User: The target is the VASt domain-containing protein from Mesangiospermae.

Target sequence: MFLFLFFSWEECMYLLTCYDCFFLGYLETEFFMELFSGGELDRKVMERVGCLNYSYSPWEESDKPDVHQRQLYYKFDKCISRYRGEVTSTQQRSRLSDKNDWLIEEVMTLHGVPLGDYFNLRLGYQVENVPSRSARCSVQVQLGIAWLKYSRHQKRITKNIISNLQERLLVMCSGVEKEYLSKSDPLVI

Starting minibinder: MKTARERAIDLKRQLFRALAAGDLERARRLSKRYTRAYNRAVRRGEMKPFLSEERAEELEDIQRGR

The two are predicted to dock like this:
């Protein structure tokens, strides 16, 4: 039980802003960040959400201090838009100050879909430690779409893609939970 | 009278207290209220989204090799 979504379509003319809080009340921040590690959790969850031929470059230092970046590539079939296509993405990862809090920022470009060159998709994950004796995290998600050229179909396309990305977030959270419980059960007596 | 920003900050404090206490049902309800207050504060220009337009444009340039 991790995901709360609230969307307001009328509040962002160029970026549809959506914020989710994940309650991973038995999950450490470090475990959640494995979702972006290039390791087993990353691959398993991306496969679970319908990403095909998922590949990524290693995390490398960017031009900005303490910011690392990587490139992603995968195919999709009706799980981001109503069409079949390909995704290229750039992710950046940074820490906030001297806290064990993380920011993941991503821009996705869809290829092989109608009007795919008119917009790109923007995702943000803010992963924060909850101050407690239990290692817990809170994840806030921002979803958006930036229209680079005008289309009279913008509202309809935006609603469809954002709805699909919301569903992807639900499946992603379910996948993270499944992997956590399967690996943590032997450690909990 | 509280601004949307002040409301969002108060709700986030309550959310984190509920999470720290393990009250996940309350945290769930607070998350919905926080999200609404945060979005209102951003709409009114009282708060910035953490993924800004300038930041997103930088990432687009990186993706395009610029």
């Amino acid at each position: 039980m991790f995901l709360f979504l609230f969307f307001s379509w009328e509040e962002c003319m160029y970026l549809l802003t959506c914020y989710d809080c994940f309650f991973l009340g038995y999950l450490e921040t470090e475990f959640f960040m494995e979702l972006f590690s290039g390791g087993e959790l990353d691959r398993k969850v991306m496969e679970r959400v319908g990403c095909l031929n998922y590949s990524y470059s290693p995390w490398e230092e960017s031009d900005k201090p303490d910011v690392h970046q990587r490139q992603l590539y995968y195919k999709f079939d009706k799980c981001i838009s109503r069409y079949r296509g390909e995704v290229t993405s750039t992710q950046q990862r940074s820490r906030l100050s001297d806290k064990n809090d993380w920011l993941i920022e991503e821009v996705m470009t869809l290829h092989g879909v109608p009007l795919g060159d008119y917009f790109n998709l923007r995702l943000g994950y803010q992963v924060e430690n909850v101050p407690s004796r239990s290692a817990r995290c809170s994840v806030q998600v921002q979803l958006g779409i930036a229209w680079l050229k005008y289309s009279r179909h913008q509202k309809r396309i935006t609603k469809n893609i954002i709805s699909n990305l919301q569903e992807r977030l639900l499946v992603m959270c379910s996948g993270v939970e499944k992997e956590y419980l399967s690996k943590s059960d032997p450690l909990v007596i | 009278m509280k601004t949307a920003r002040e409301r969002a900050i108060d709700l986030k404090r309550q959310l984190f207290r509920a999470l720290a206490a393990g009250d996940l049902e309350r945290a769930r309800r607070l998350s919905k209220r926080y999200t609404r207050a945060y979005n209102r504060a951003v709409r009114r220009g009282e708060m910035k989204p953490f993924l800004s337009e300038e930041r997103a444009e930088e990432l687009e340039d990186i993706q395009r090799g610029r």

Advisor: All structures and outcomes here are computed predictions, and none is confirmed by experiment.

User: What do the binder edits A20D and F50S do in the first trial?

Advisor: The pair scores below the starting design. A20, in helix 1, only grazes the target near V130 and R136, whereas the loop residue F50 lies against the target's L103, G124, Q126, Q140 and Q142. Serine is probably too small to cover that strand surface, but the variant has no reliable pose and either edit could be responsible.

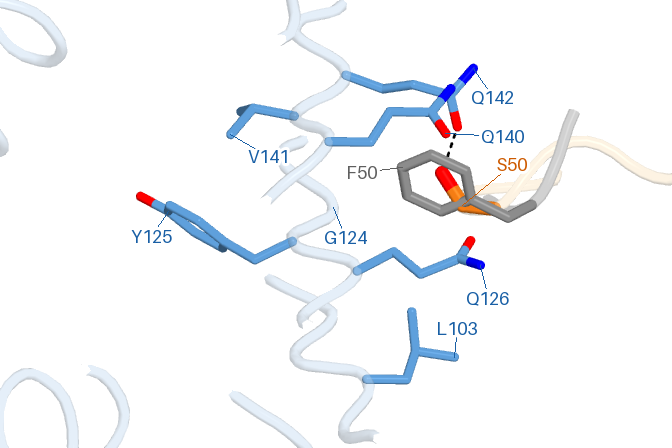
F50S beside target L103, G124, Q126 and Q142, with the old side chain gray, the new one orange and target residues blue. Only one of the repeated predictions is pictured each time, with dashes for its possible hydrogen bonds; the description keeps to bonds found in a majority of the models.

User: What about E60K with Q63M, in helix 3?

Advisor: Together they are predicted to impair binding. E60 forms a salt bridge with target R122 and a hydrogen bond with N120, while Q63 hydrogen-bonds to target T109 and the backbone of T88 and V107. Lysine would bring a like charge toward R122, and methionine cannot replace glutamine's polar bonds. Both explanations remain inferences, since the variant cannot be placed with confidence.

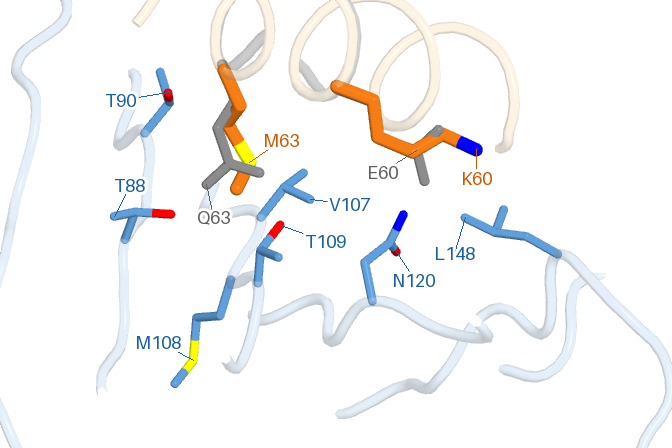
Q63M and E60K near target T88, V107, T109 and N120.

User: And F50R on its own?

Advisor: It scores below the start, which remains the current lead. Arginine touches and hydrogen-bonds to target Q126 but gives up the ring's packing on L103, G124, Q140 and Q142. This suggests that broad coverage by a flat, nonpolar side chain is worth more here than a polar bond.

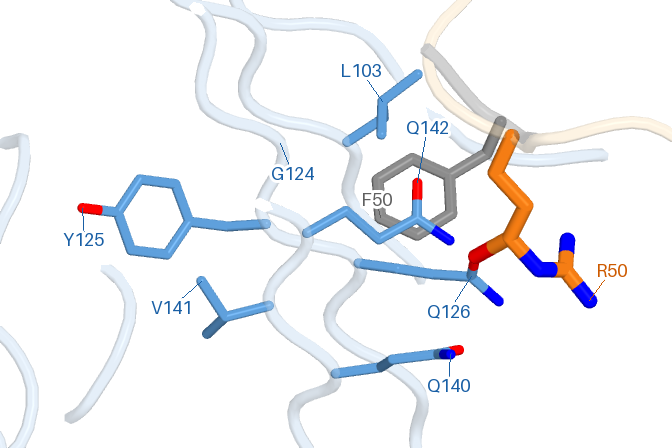
F50R with target L103, G124, Q126, Q140 and Q142.

User: How do P49E and L51G fare in the same loop?

Advisor: They are predicted to be very harmful. P49 only brushes target Q142, but L51 rests against target E105, R122 and L123, and its backbone hydrogen-bonds to Q142. No dependable pose emerges for the variant. Glycine removes the packing side chain, and both edits could loosen the loop that presents F50.

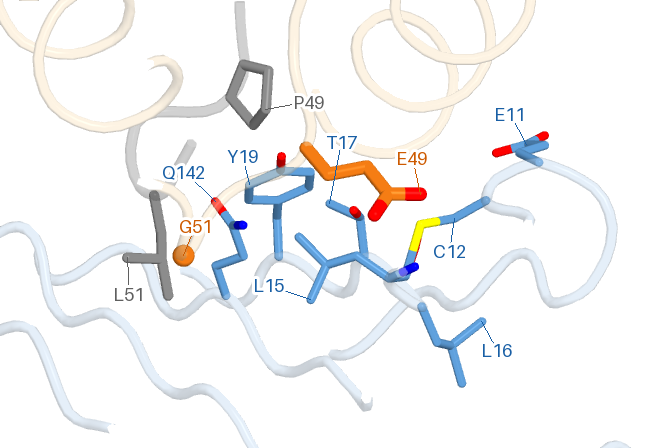
L51G and P49E, laid onto the earlier design's pose, near target L15, Y19 and Q142.

User: What happens with F16H, in helix 1?

Advisor: This edit is predicted to improve binding, and the variant becomes the current lead. F16 sits against target E128, V130, P131 and S138. Histidine lets go of P131, keeps the others and adds a hydrogen bond to S138. A ring with polar atoms plausibly suits this partly polar patch better.

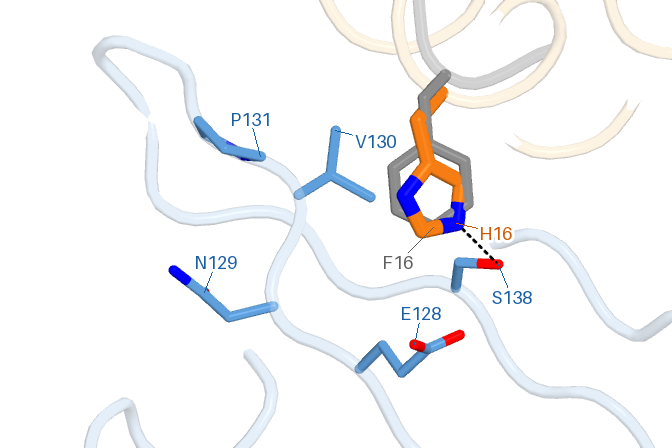
F16H with target E128, V130, P131 and S138.

User: What does A27Y do on that background?

Advisor: It scores about level with the current lead and is not kept. A27, in helix 2, hardly reaches target L24, while tyrosine packs against target F23 and S138 and hydrogen-bonds to the latter. The binder shifts, its H16 switches its hydrogen bond from target S138 to E128, and its L19 meets target R136. The gains and the rearrangement may cancel out.

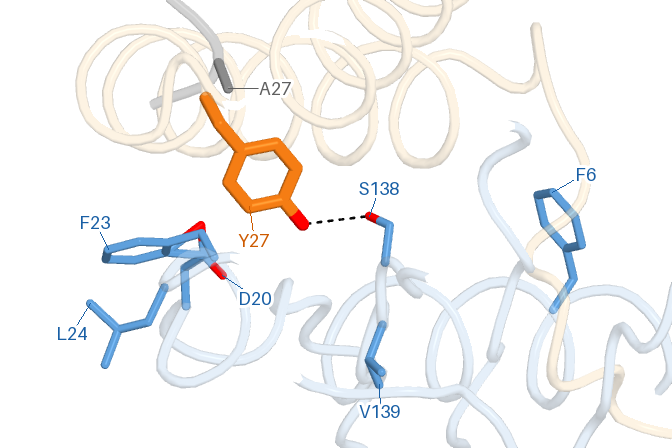
A27Y near target F23, L24 and S138.

User: How about the binder edits L24M and E53V?

Advisor: The combination is predicted to be harmful. In helix 2, position 24 trades leucine's contact with target Y26 for methionine's with target F4. In helix 3, both glutamate and valine at 53 only skim target R122. Losing a negative charge near that arginine may matter, although E53's contact is faint in the current lead and the edits are not separated.

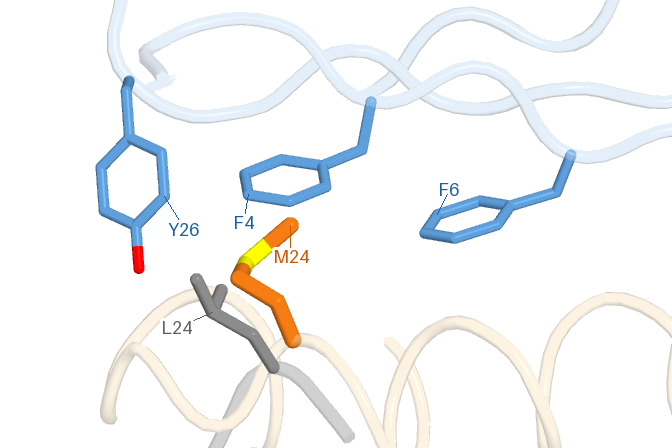
L24M near target F4, F6 and Y26.

User: And N39L together with S52L?

Advisor: This variant scores below the current lead. N39, in helix 2, touches target E10, whereas leucine there meets target Y19. The loop residue S52 has no lasting target contact, and its replacement just grazes target Y14 and R122. Binder L19 also picks up target F4. These contacts do not clearly explain the drop.

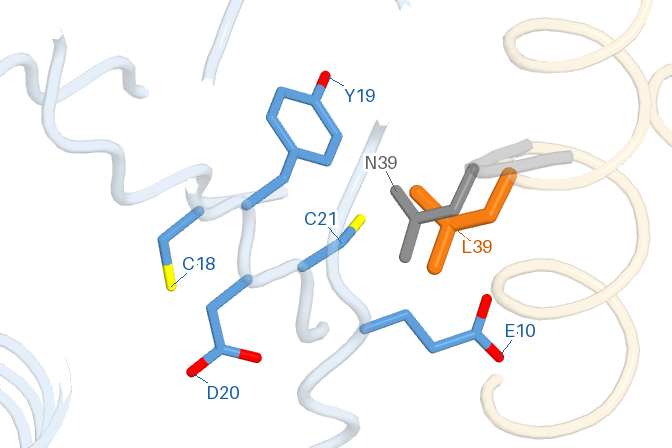
N39L with target E10, Y19, D20 and C21.

User: What does L24Y do?

Advisor: It is predicted to be harmless but no real help, so leucine stays. Tyrosine leaves target Y26 to pack on F4 and hydrogen-bond to R136. Binder T35 and F50 also gain contacts with target F6 and V141, respectively. The position seems to have room for a larger side chain without rewarding it.

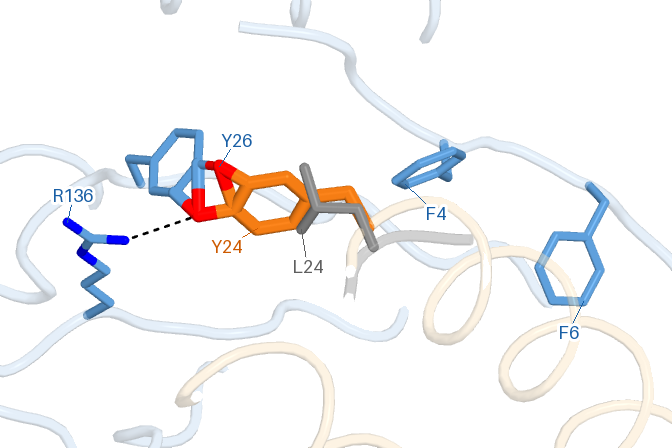
L24Y with target F4, Y26 and R136.

User: And R28M, further along helix 2?

Advisor: Predicted binding is essentially unchanged, and the edit is not carried forward. Methionine leans on target F4 just as arginine does, while binder Q63 loses its contact with target T90. The positive charge at 28 appears dispensable, as might be expected beside a nonpolar ring.

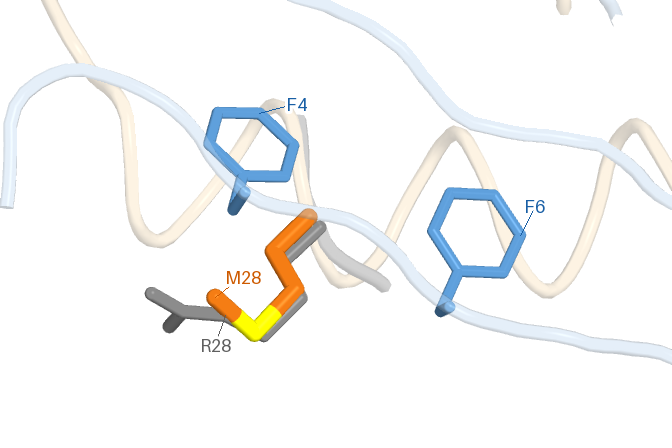
R28M beside target F4 and F6.

User: What comes of V42F with L51N?

Advisor: The prediction is that they impair binding. Neither valine nor phenylalanine at 42, in helix 2, makes steady contact with the target. At 51, asparagine still touches target E105 and R122, but the packing on L123 and the backbone hydrogen bond to Q142 disappear. The pose moves, and binder Q63 parts from target T90. A weaker loop anchor is the likelier cause, though V42F could act indirectly.

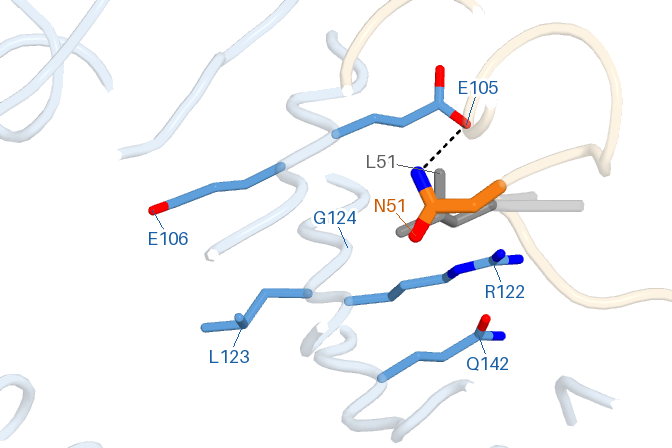
L51N with target E105, R122, L123 and Q142.

User: How does helix 2 take S31N and Y38E?

Advisor: The design scores below the current lead. Position 31 touches target F22 as either serine or asparagine. Y38 lightly brushes target D20, Q140 and Q142, and glutamate there hydrogen-bonds to Q140, while binder H16 loses its packing on target E128. That loss, or a new negative charge near D20, might outweigh the added bond, but the cause is uncertain.

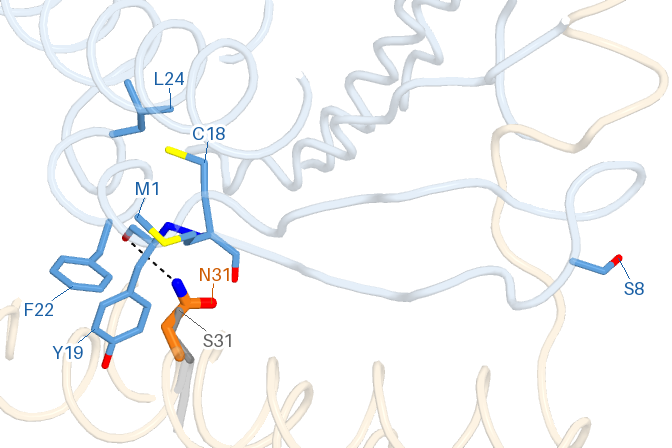
S31N near target Y19, F22 and L24.

User: What about Y34T with L51F?

Advisor: This pair is predicted to improve binding greatly and becomes the current lead, with H16 retained. In helix 2, Y34 packs on target F22 and Q140 and hydrogen-bonds to Q140, whereas the smaller threonine rests on target F23. In the loop, F51 preserves leucine's contacts with target E105, R122, L123 and Q142 and extends to E106.

Elsewhere, binder K12 reaches target F23, binder T35 hydrogen-bonds to the F23 backbone and binder L24 meets target R136, though binder Q63 leaves target T90. Threonine may make room for F23 while phenylalanine covers the strands more fully, but neither edit can be credited alone.

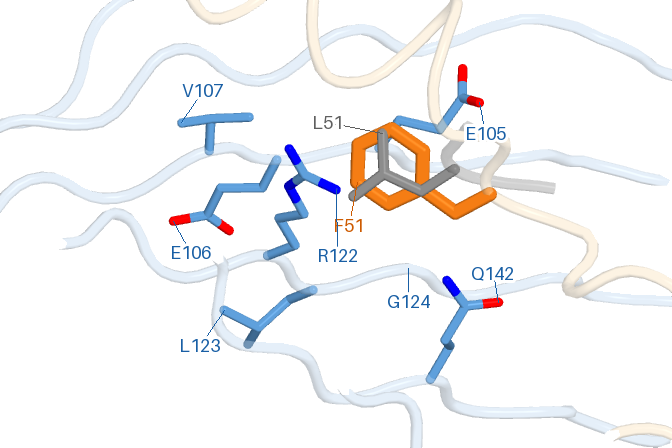
L51F with target E105, E106, R122, L123 and Q142.

User: What does R28N do from there?

Advisor: The edit is predicted to be harmless, with no clear gain, and R28 stays. In the current lead the arginine touches target M1, while asparagine finds no steady partner. As with R28M, this suggests that position 28 contributes little.

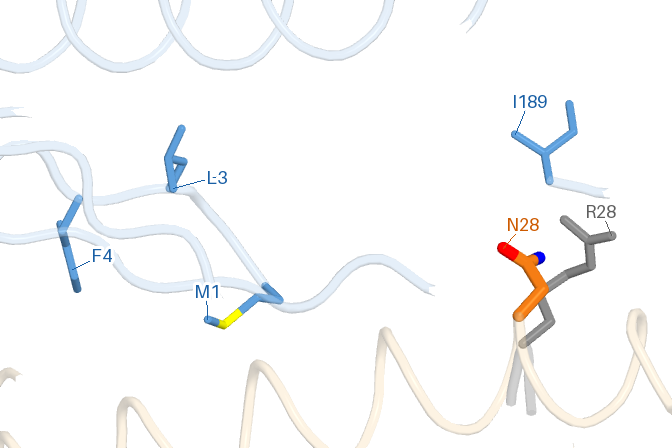
R28N near target M1, L3 and F4.

User: And Y38G with S52L?

Advisor: They score far below the current lead. Y38 now packs against target F23 and Q140, and glycine loses both, while position 52 stays clear of the target either way. The binder shifts, its K12 and L15 come off target F23, and its L24 leaves target R136. A new hydrogen bond from K12 to target Q140 does not compensate. Removing the ring probably undoes the packing around F23, and glycine can also destabilize a helix. S52L may contribute, since the other variant carrying it also scores below its parent.

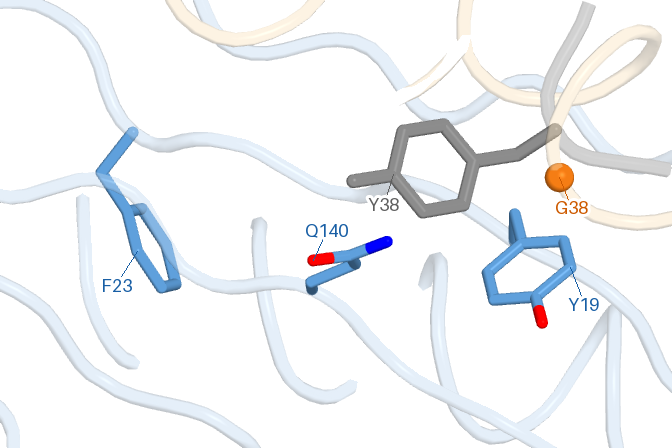
Y38G with target Y19, F23 and Q140.

User: Which design is best overall?

Advisor: The one carrying F16H, Y34T and L51F, which scores far above the start and has a confidently predicted interface.

Final sequence: MKTARERAIDLKRQLHRALAAGDLERARRLSKRTTRAYNRAVRRGEMKPFFSEERAEELEDIQRGR

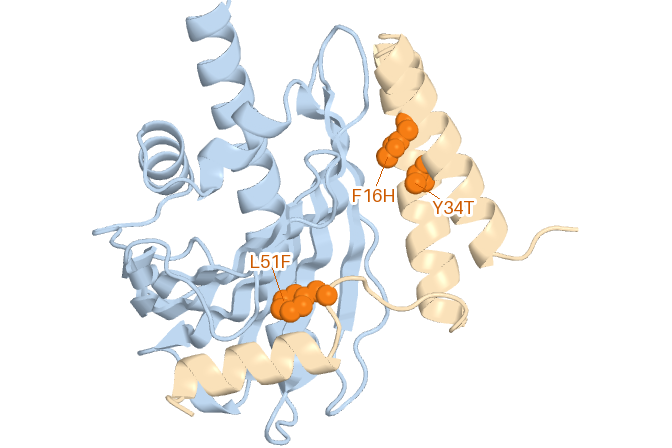
The final complex, with the target pale blue, the binder pale orange and the side chains that differ from the start as orange spheres.

User: What does this target want from a binder?

Advisor: The predictions favor large nonpolar side chains in the loop against the target's strands. F50 spreads over target L103, G124 and Q126, F51 covers E105, E106, R122 and L123, and both hydrogen-bond to Q142 through their backbone.

In helices 1 and 2, they favor histidine at 16 beside target E128 and S138, and a cluster of K12, L15, T34 and Y38 around target F23. The evidence for small threonine at 34 comes only in combination with F51.

Helix 3 supplies complementary charges, with E53 and E60 pairing with target R122, R55 with E105 and E58 with K64. Its L59 packs against target V107, and its Q63 hydrogen-bonds to target T88 and T109. Most of these helix 3 roles rest on modelled contacts rather than isolated edits.

The predictions argue against arginine at 50 and, less certainly because the edits come in pairs, against small or polar residues at 50 and 51, losing the ring at 38, leucine at 52, or removing the acids and the glutamine from helix 3. Positions 24, 27 and 28 tolerate the single edits tried, but new contacts there bring no predicted gain.